Target, a PIN family toxin from a Cyclobacteriaceae toxin-antitoxin system: MKNRAFIDTNIFLDLILDRGDFGSRVQKFLESSANRQVKLFTSVSCIQTIIYVLQKSNISPKVIRETIAKINLLVHLTQTNSEDIERAIQSEFKDLEDAILYQTAISNQCAYFITRNIKDFPKNFDKISVLLPEKF

Starting binder, a nanobody: EVQLVESGGGLVQAGGSLRLSCAASGFRHFIYTDYWYRQAPGKQRVVVASIFSTGSTDYSNSVKGRFTISRDNAKNTVYLQMNSLKPEDTAVYYCARYTIRGGKTYLHWGQGTQVTVSS

This is the structural model for those sequences.
Amino acid sequence: MKNRAFIDTNIFLDLILDRGDFGSRVQKFLESSANRQVKLFTSVSCIQTIIYVLQKSNISPKVIRETIAKINLLVHLTQTNSEDIERAIQSEFKDLEDAILYQTAISNQCAYFITRNIKDFPKNFDKISVLLPEKF
Amino acid sequence: EVQLVESGGGLVQAGGSLRLSCAASGFRHFIYTDYWYRQAPGKQRVVVASIFSTGSTDYSNSVKGRFTISRDNAKNTVYLQMNSLKPEDTAVYYCARYTIRGGKTYLHWGQGTQVTVSS
Repeated sequence: MKNRAFIDTNIFLDLILDRGDFGSRVQKFLESSANRQVKLFTSVSCIQTIIYVLQKSNISPKVIRETIAKINLLVHLTQTNSEDIERAIQSEFKDLEDAILYQTAISNQCAYFITRNIKDFPKNFDKISVLLPEKF
Repeated sequence: EVQLVESGGGLVQAGGSLRLSCAASGFRHFIYTDYWYRQAPGKQRVVVASIFSTGSTDYSNSVKGRFTISRDNAKNTVYLQMNSLKPEDTAVYYCARYTIRGGKTYLHWGQGTQVTVSS
């Protein structure tokens, strides 16, 4: 069953920081995912990046901890292995962090990759549907 | 339009109990924290208890063991159960909600409810 979606870091940041209209689009994506019984995934590195960004936004440590706890209830954390890293290194991605996340999503059999950075993803090497949250 | 409306204040004898309610409306934030503050006559407003969107709670030392904060998500209502009340608990009690919008933090306030504890 192809009911697995990998969620990129910036999607969570849009939700957490309520950035423009993006926050509401992510909330609608989460509702649709729940209605369709889609399993949501992200990586530990995405969690670490969220923490870093919230610290830079002067969000208190207590609020950061509670935010991460809430995200952890929503998602399954993926494993990234050395084969994912090797495939990312050999890829045509301009952004190596995106390449690693992409390979991690494939290794965890995700059918969807939810991101705002569609343009950075290869078009001809796509066994996974790379979508904006509002297109899901 | 976000709104917080407190209720349940009043006059009570020392050793008695009161339950405060705070009805929240118009909030759509993923991350939020609810607080009860109090302001005694001539004093600064101080935090009494907090409850995070996850359900985690925290209390000031002066009320720990006597007060309990809780939230009913279905009713969008935050409660403060106050037991073993002392004259020192006499204050205006305020509900507040911490939110994040556009990367900035905001603290929204209710109008307050008076609690008077007689000796």

The target site combines a loop (D18, R19, G20) with helices bearing hydrophobic residues (L15, I16, L17, V63, L74) and polar or charged ones (K62, E66, T67, K70). Numbering is sequential along each chain, not an antibody scheme. All structures and outcomes are computed predictions, and none is measured.

Each trial makes substitutions in the template, the best binder so far, and is compared with it. CDR1, CDR2 and CDR3 are the nanobody's binding loops.

## Trial 1: F52R and S56K

What happens when F52R and S56K add two positive charges to CDR2?

Result: The pair underperforms in silico. In the template, F52 rests against target K62 and E66, and binder S56 hydrogen-bonds to that glutamate. The variant cannot be placed reliably, and neither substitution can be blamed alone.

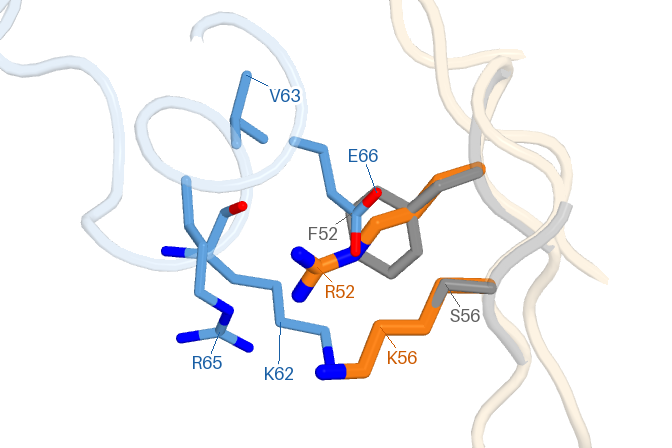
F52R and S56K overlaid on the template's pose, with old side chains gray, new ones orange, and target K62, V63, R65 and E66 blue. Throughout, dashed lines are the polar contacts of just the one model drawn; the text goes by what most predictions agree on, which may be fewer bonds.

## Trial 2: H29G

How does the binder respond when H29G removes a CDR1 side chain?

Result: It outperforms the template in silico, and H29G is carried forward. Histidine only grazes target D18, as glycine does target Q27. Binder R28 gains a salt bridge to target D18, while binder I100 loses contact with target I59. Glycine's flexibility may help the neighboring arginine reach its partner.

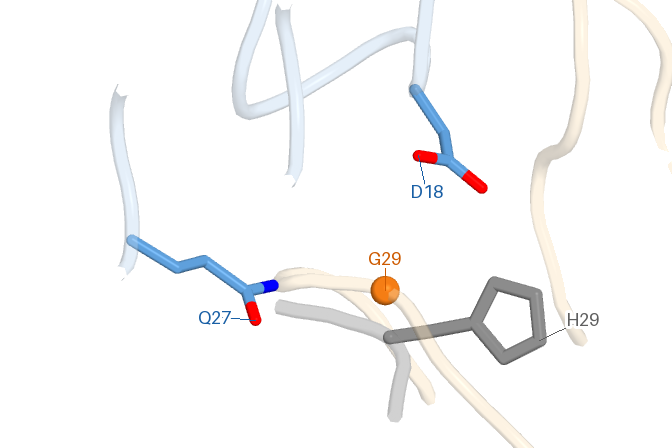
H29G beside target D18 and Q27.

## Trial 3: S53Y and R101N

What comes of pairing S53Y in CDR2 with R101N in CDR3?

Result: In silico, this variant underperforms by a wide margin. Template S53 touches target K70, and template R101 forms a salt bridge with target D18. No dependable pose emerges afterward, so crowding by tyrosine and loss of the charge pair both remain possible causes.

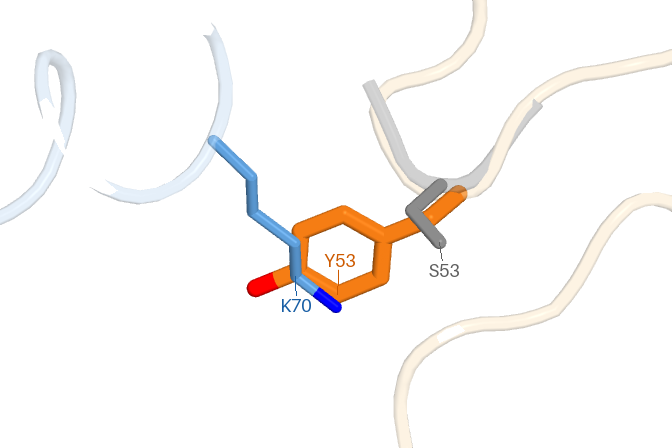
S53Y overlaid on the template's pose near target K70.

## Trial 4: G103L

How does G103L, which adds a branched hydrophobic side chain to CDR3, fare?

Result: It strongly underperforms in silico. Binder G103 makes a backbone-to-backbone hydrogen bond with target L17, whereas the variant's placement is uncertain. Leucine may crowd this close approach or change the loop's shape.

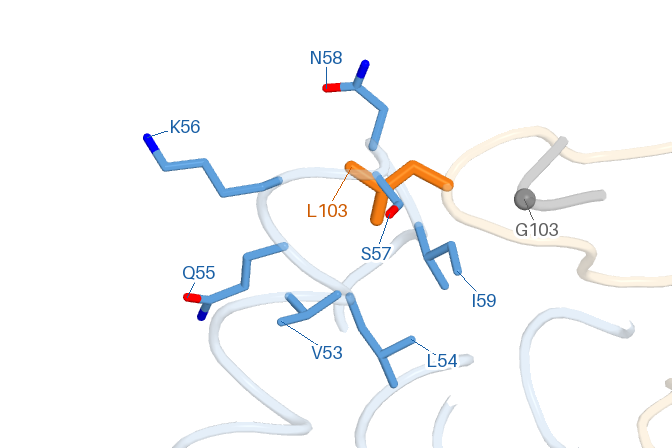
G103L overlaid on the template's pose near target V53 through I59.

## Trial 5: F52R

What does F52R do on its own?

Result: The substitution underperforms in silico. Arginine keeps phenylalanine's packing against target E66, but replaces the packing on target K62 with a nearby like charge. Repulsion plausibly outweighs the contacts gained by binder F30 with target I16 and binder T54 with target E66.

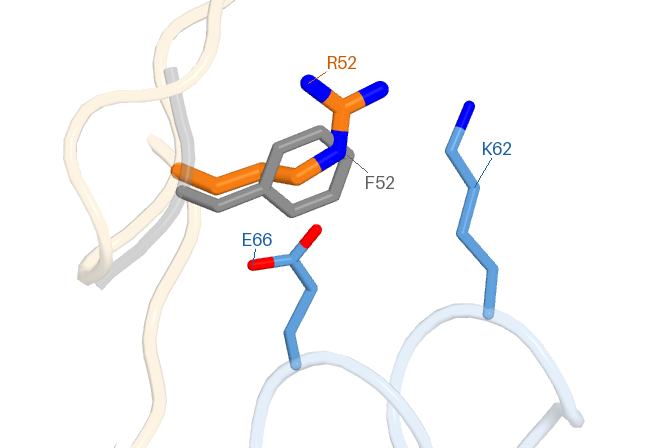
F52R beside target K62 and E66.

## Trial 6: F52Q

What if F52Q puts a neutral, polar side chain there?

Result: The variant underperforms severely in silico. The template's ring lies against target K62 and E66, while glutamine yields no trustworthy pose. Since glutamine is uncharged, losing the ring appears costly even without repulsion.

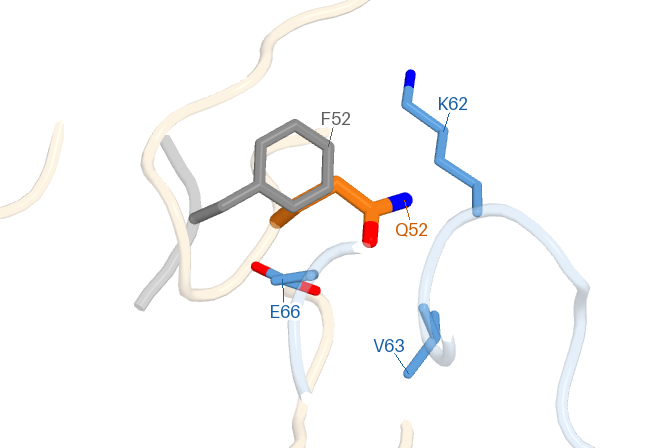
F52Q near target K62, V63 and E66.

## Trial 7: G103N

How does CDR3 respond to the small amide of G103N?

Result: This design underperforms in silico. Asparagine hydrogen-bonds to target S57, but two backbone bonds disappear: its own position's to target L17, and binder G102's to target D18. Binder R28 gains contacts with target D18 and S24, and binder I100 with target I59, which apparently do not make up for the lost pairing.

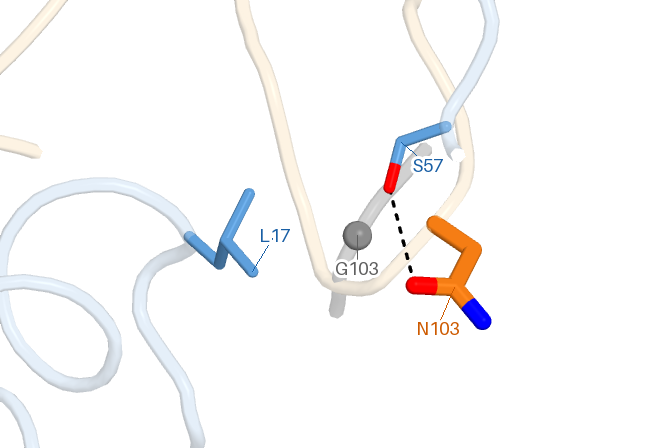
G103N with target L17 and S57.

## Trial 8: K104R

Does exchanging one positive CDR3 residue for another, K104R, matter?

Result: The variant performs about level with the template in silico and is not kept. Neither side chain makes a lasting contact with the target, which fits the outcome.

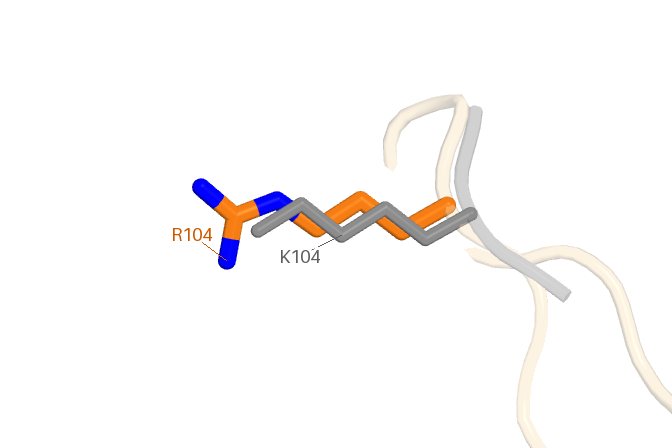
K104R, with no target residue close enough to draw.

## Trial 9: T105M

What follows when T105M lengthens a CDR3 side chain?

Result: It underperforms heavily in silico. Threonine merely brushes target I59, and the methionine variant has no reliable placement. So light a contact does not explain so large a loss.

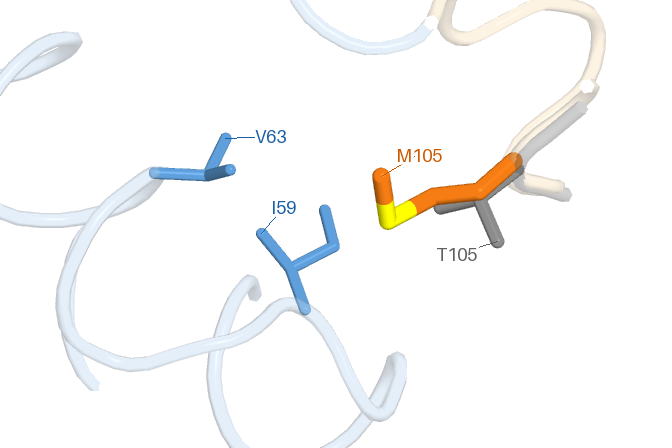
T105M near target I59 and V63.

## Trial 10: G103Y

What is the effect of an aromatic ring in CDR3, through G103Y?

Result: The design greatly underperforms in silico. Glycine's backbone bond to target L17 gives way to an unresolved pose. Leucine, asparagine and tyrosine all fall short here, the bulkier two most, suggesting limited room or a backbone shape that suits glycine.

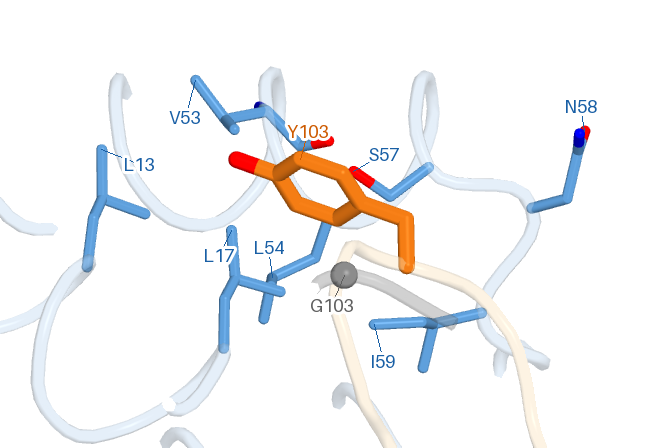
G103Y overlaid on the template's pose, with target residues including L17, L54, S57 and I59.

## Trial 11: Y98L

How does trading a CDR3 ring for a branched chain, Y98L, turn out?

Result: Leucine underperforms tyrosine in silico. Binder Y98 sits against target V63, and the variant cannot be positioned with confidence. The shorter leucine may fail to reach this hydrophobic spot.

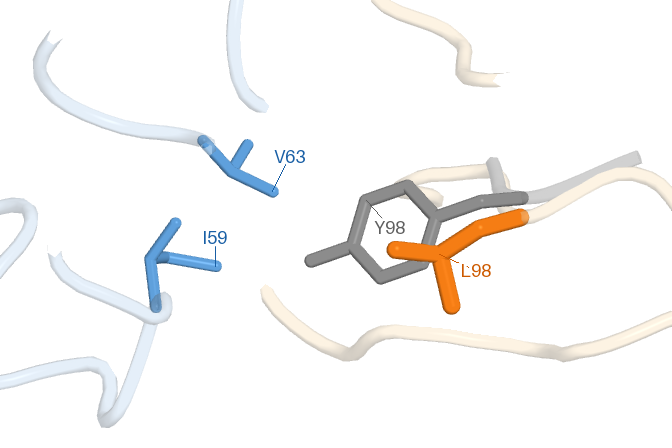
Y98L near target I59 and V63.

## Trial 12: I31L

What happens when I31L moves a side-chain branch in CDR1?

Result: The variant underperforms sharply in silico. Isoleucine nestles against target T67, but leucine gives no credible pose. The two have the same size and similar hydrophobicity, so shape is the likely difference.

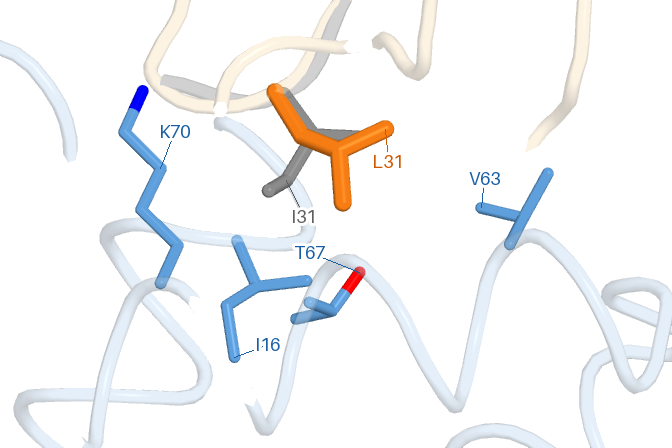
I31L among target I16, V63, T67 and K70.

## Trial 13: G102N

What does an amide side chain do in CDR3 when introduced by G102N?

Result: It outperforms glycine in silico, and G102N joins H29G in the template. Asparagine preserves the backbone bonds to target L17 and D18 and adds a hydrogen bond to the backbone of target G20. Binder R101 also gains packing against target D18 and a hydrogen bond to its backbone. The benefit probably comes from extending an intact network.

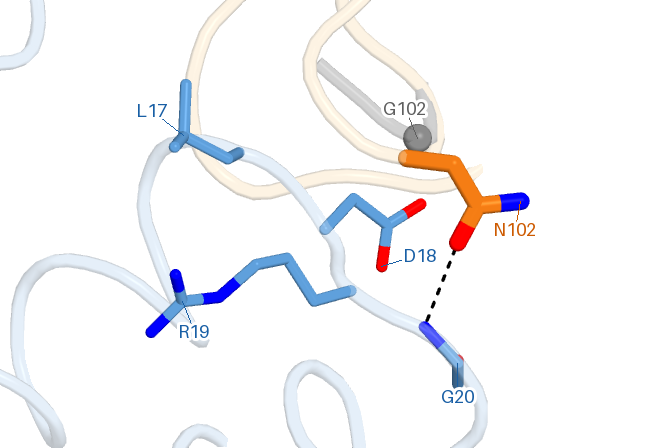
G102N beside target L17, D18, R19 and G20.

## Trial 14: I31L and L107D

How does I31L fare alongside L107D, a negative charge in CDR3?

Result: Together they underperform badly in silico, leaving the pose undetermined. Template I31 now contacts target I16 as well as T67, while binder L107 has no consistent target partner. I31L could account for the loss, given trial 12, but the effect of L107D is not isolated.

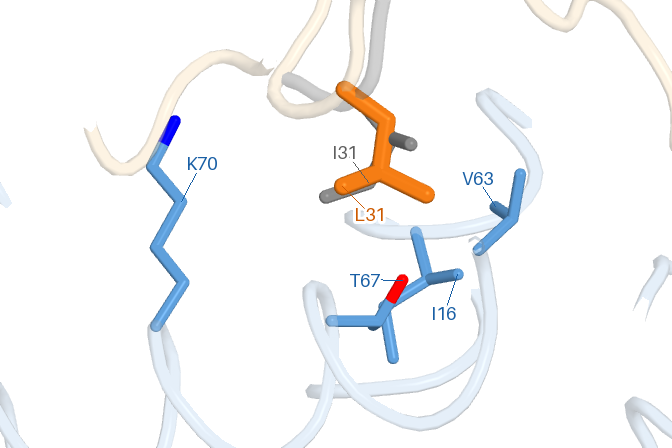
I31L near target I16, V63, T67 and K70.

## Trial 15: F52L

What if F52L keeps this CDR2 position hydrophobic but removes its ring?

Result: Leucine underperforms by a large margin in silico. Template F52 now spans target K62, V63 and E66, and leucine misses V63. Binder S56 also loses its hydrogen bond to target E66. Hydrophobicity alone seems insufficient here.

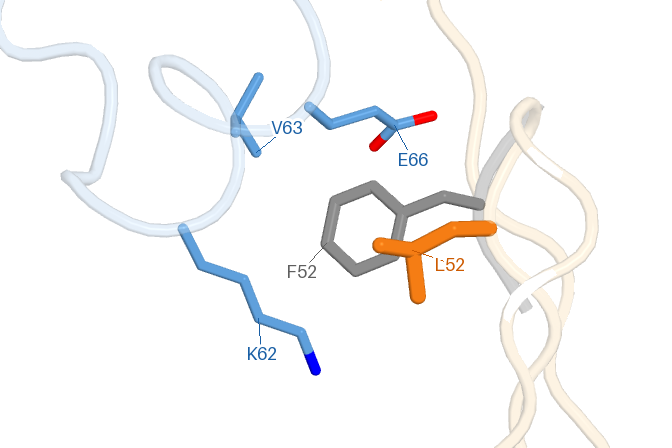
F52L beside target K62, V63 and E66.

## Trial 16: T33V and N102D

What do T33V in CDR1 and N102D in CDR3 do together?

Result: The pair outperforms the template in silico, and both are kept. Valine lightly touches target V63, where threonine has no stable contact. Aspartate retains asparagine's bonds to the backbone of target L17, D18 and G20. These small differences do not clearly explain the gain, and neither substitution can take sole credit.

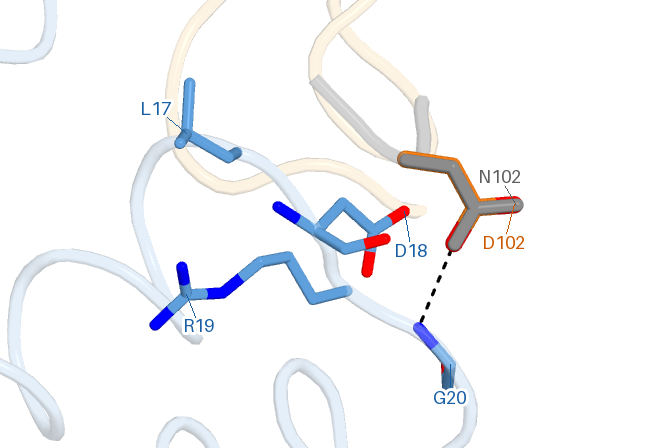
N102D beside target L17, D18, R19 and G20.

## Trial 17: F52Y

Does adding a hydroxyl to the CDR2 ring, F52Y, change anything?

Result: Tyrosine roughly matches phenylalanine in silico, so the template stays. It still lies against target K62 and E66, though it loses target V63, and binder S53 loses a hydrogen bond to target K70. Because leucine also loses V63 and fares far worse, the flat ring probably matters more than that contact.

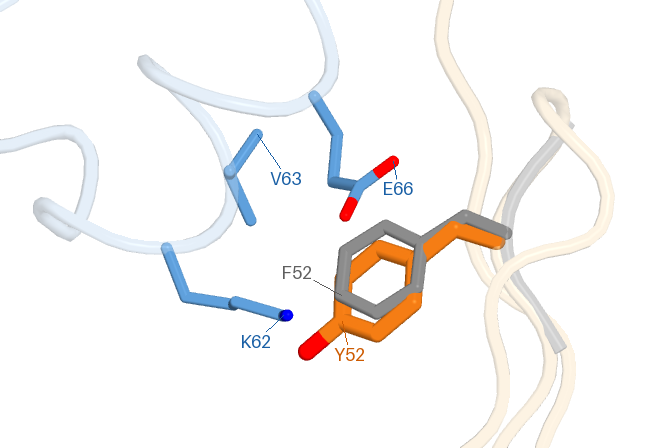
F52Y beside target K62, V63 and E66.

## Which design ranks highest?

The trial 16 design, carrying H29G, T33V and G102D relative to the start, ranks highest. It far outperforms the starting binder in silico, and its interface is predicted with moderate confidence.

Final sequence: EVQLVESGGGLVQAGGSLRLSCAASGFRGFIYVDYWYRQAPGKQRVVVASIFSTGSTDYSNSVKGRFTISRDNAKNTVYLQMNSLKPEDTAVYYCARYTIRDGKTYLHWGQGTQVTVSS

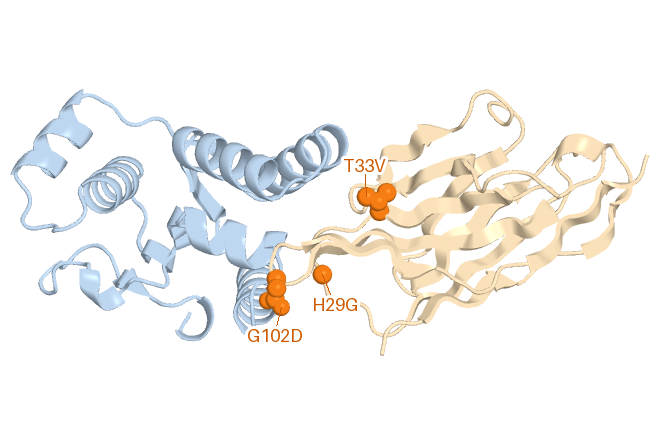
The final complex, with the target pale blue, the binder pale orange and side chains that differ from the start as orange spheres.

## What does this target want from a binder?

The predictions favor a CDR3 whose backbone pairs with target L17 and D18, with glycine at binder position 103 and asparagine or aspartate at 102 to reach target G20. Against the helices, they favor an aromatic ring at binder position 52, isoleucine at 31 and tyrosine at 98. Glycine is preferred to histidine at 29.

Other modelled contacts are not tested singly. Binder R28 and R101 form salt bridges with target D18, as binder D58 does with target K62. Binder F30 covers target L15, K70 and L74, and binder T54 and S56 hydrogen-bond to target E66.

The predictions argue against adding bulk at binder position 103, replacing the ring at 52, placing positive charge beside target K62, or treating leucine as interchangeable with the hydrophobic residues at 31, 52 and 98.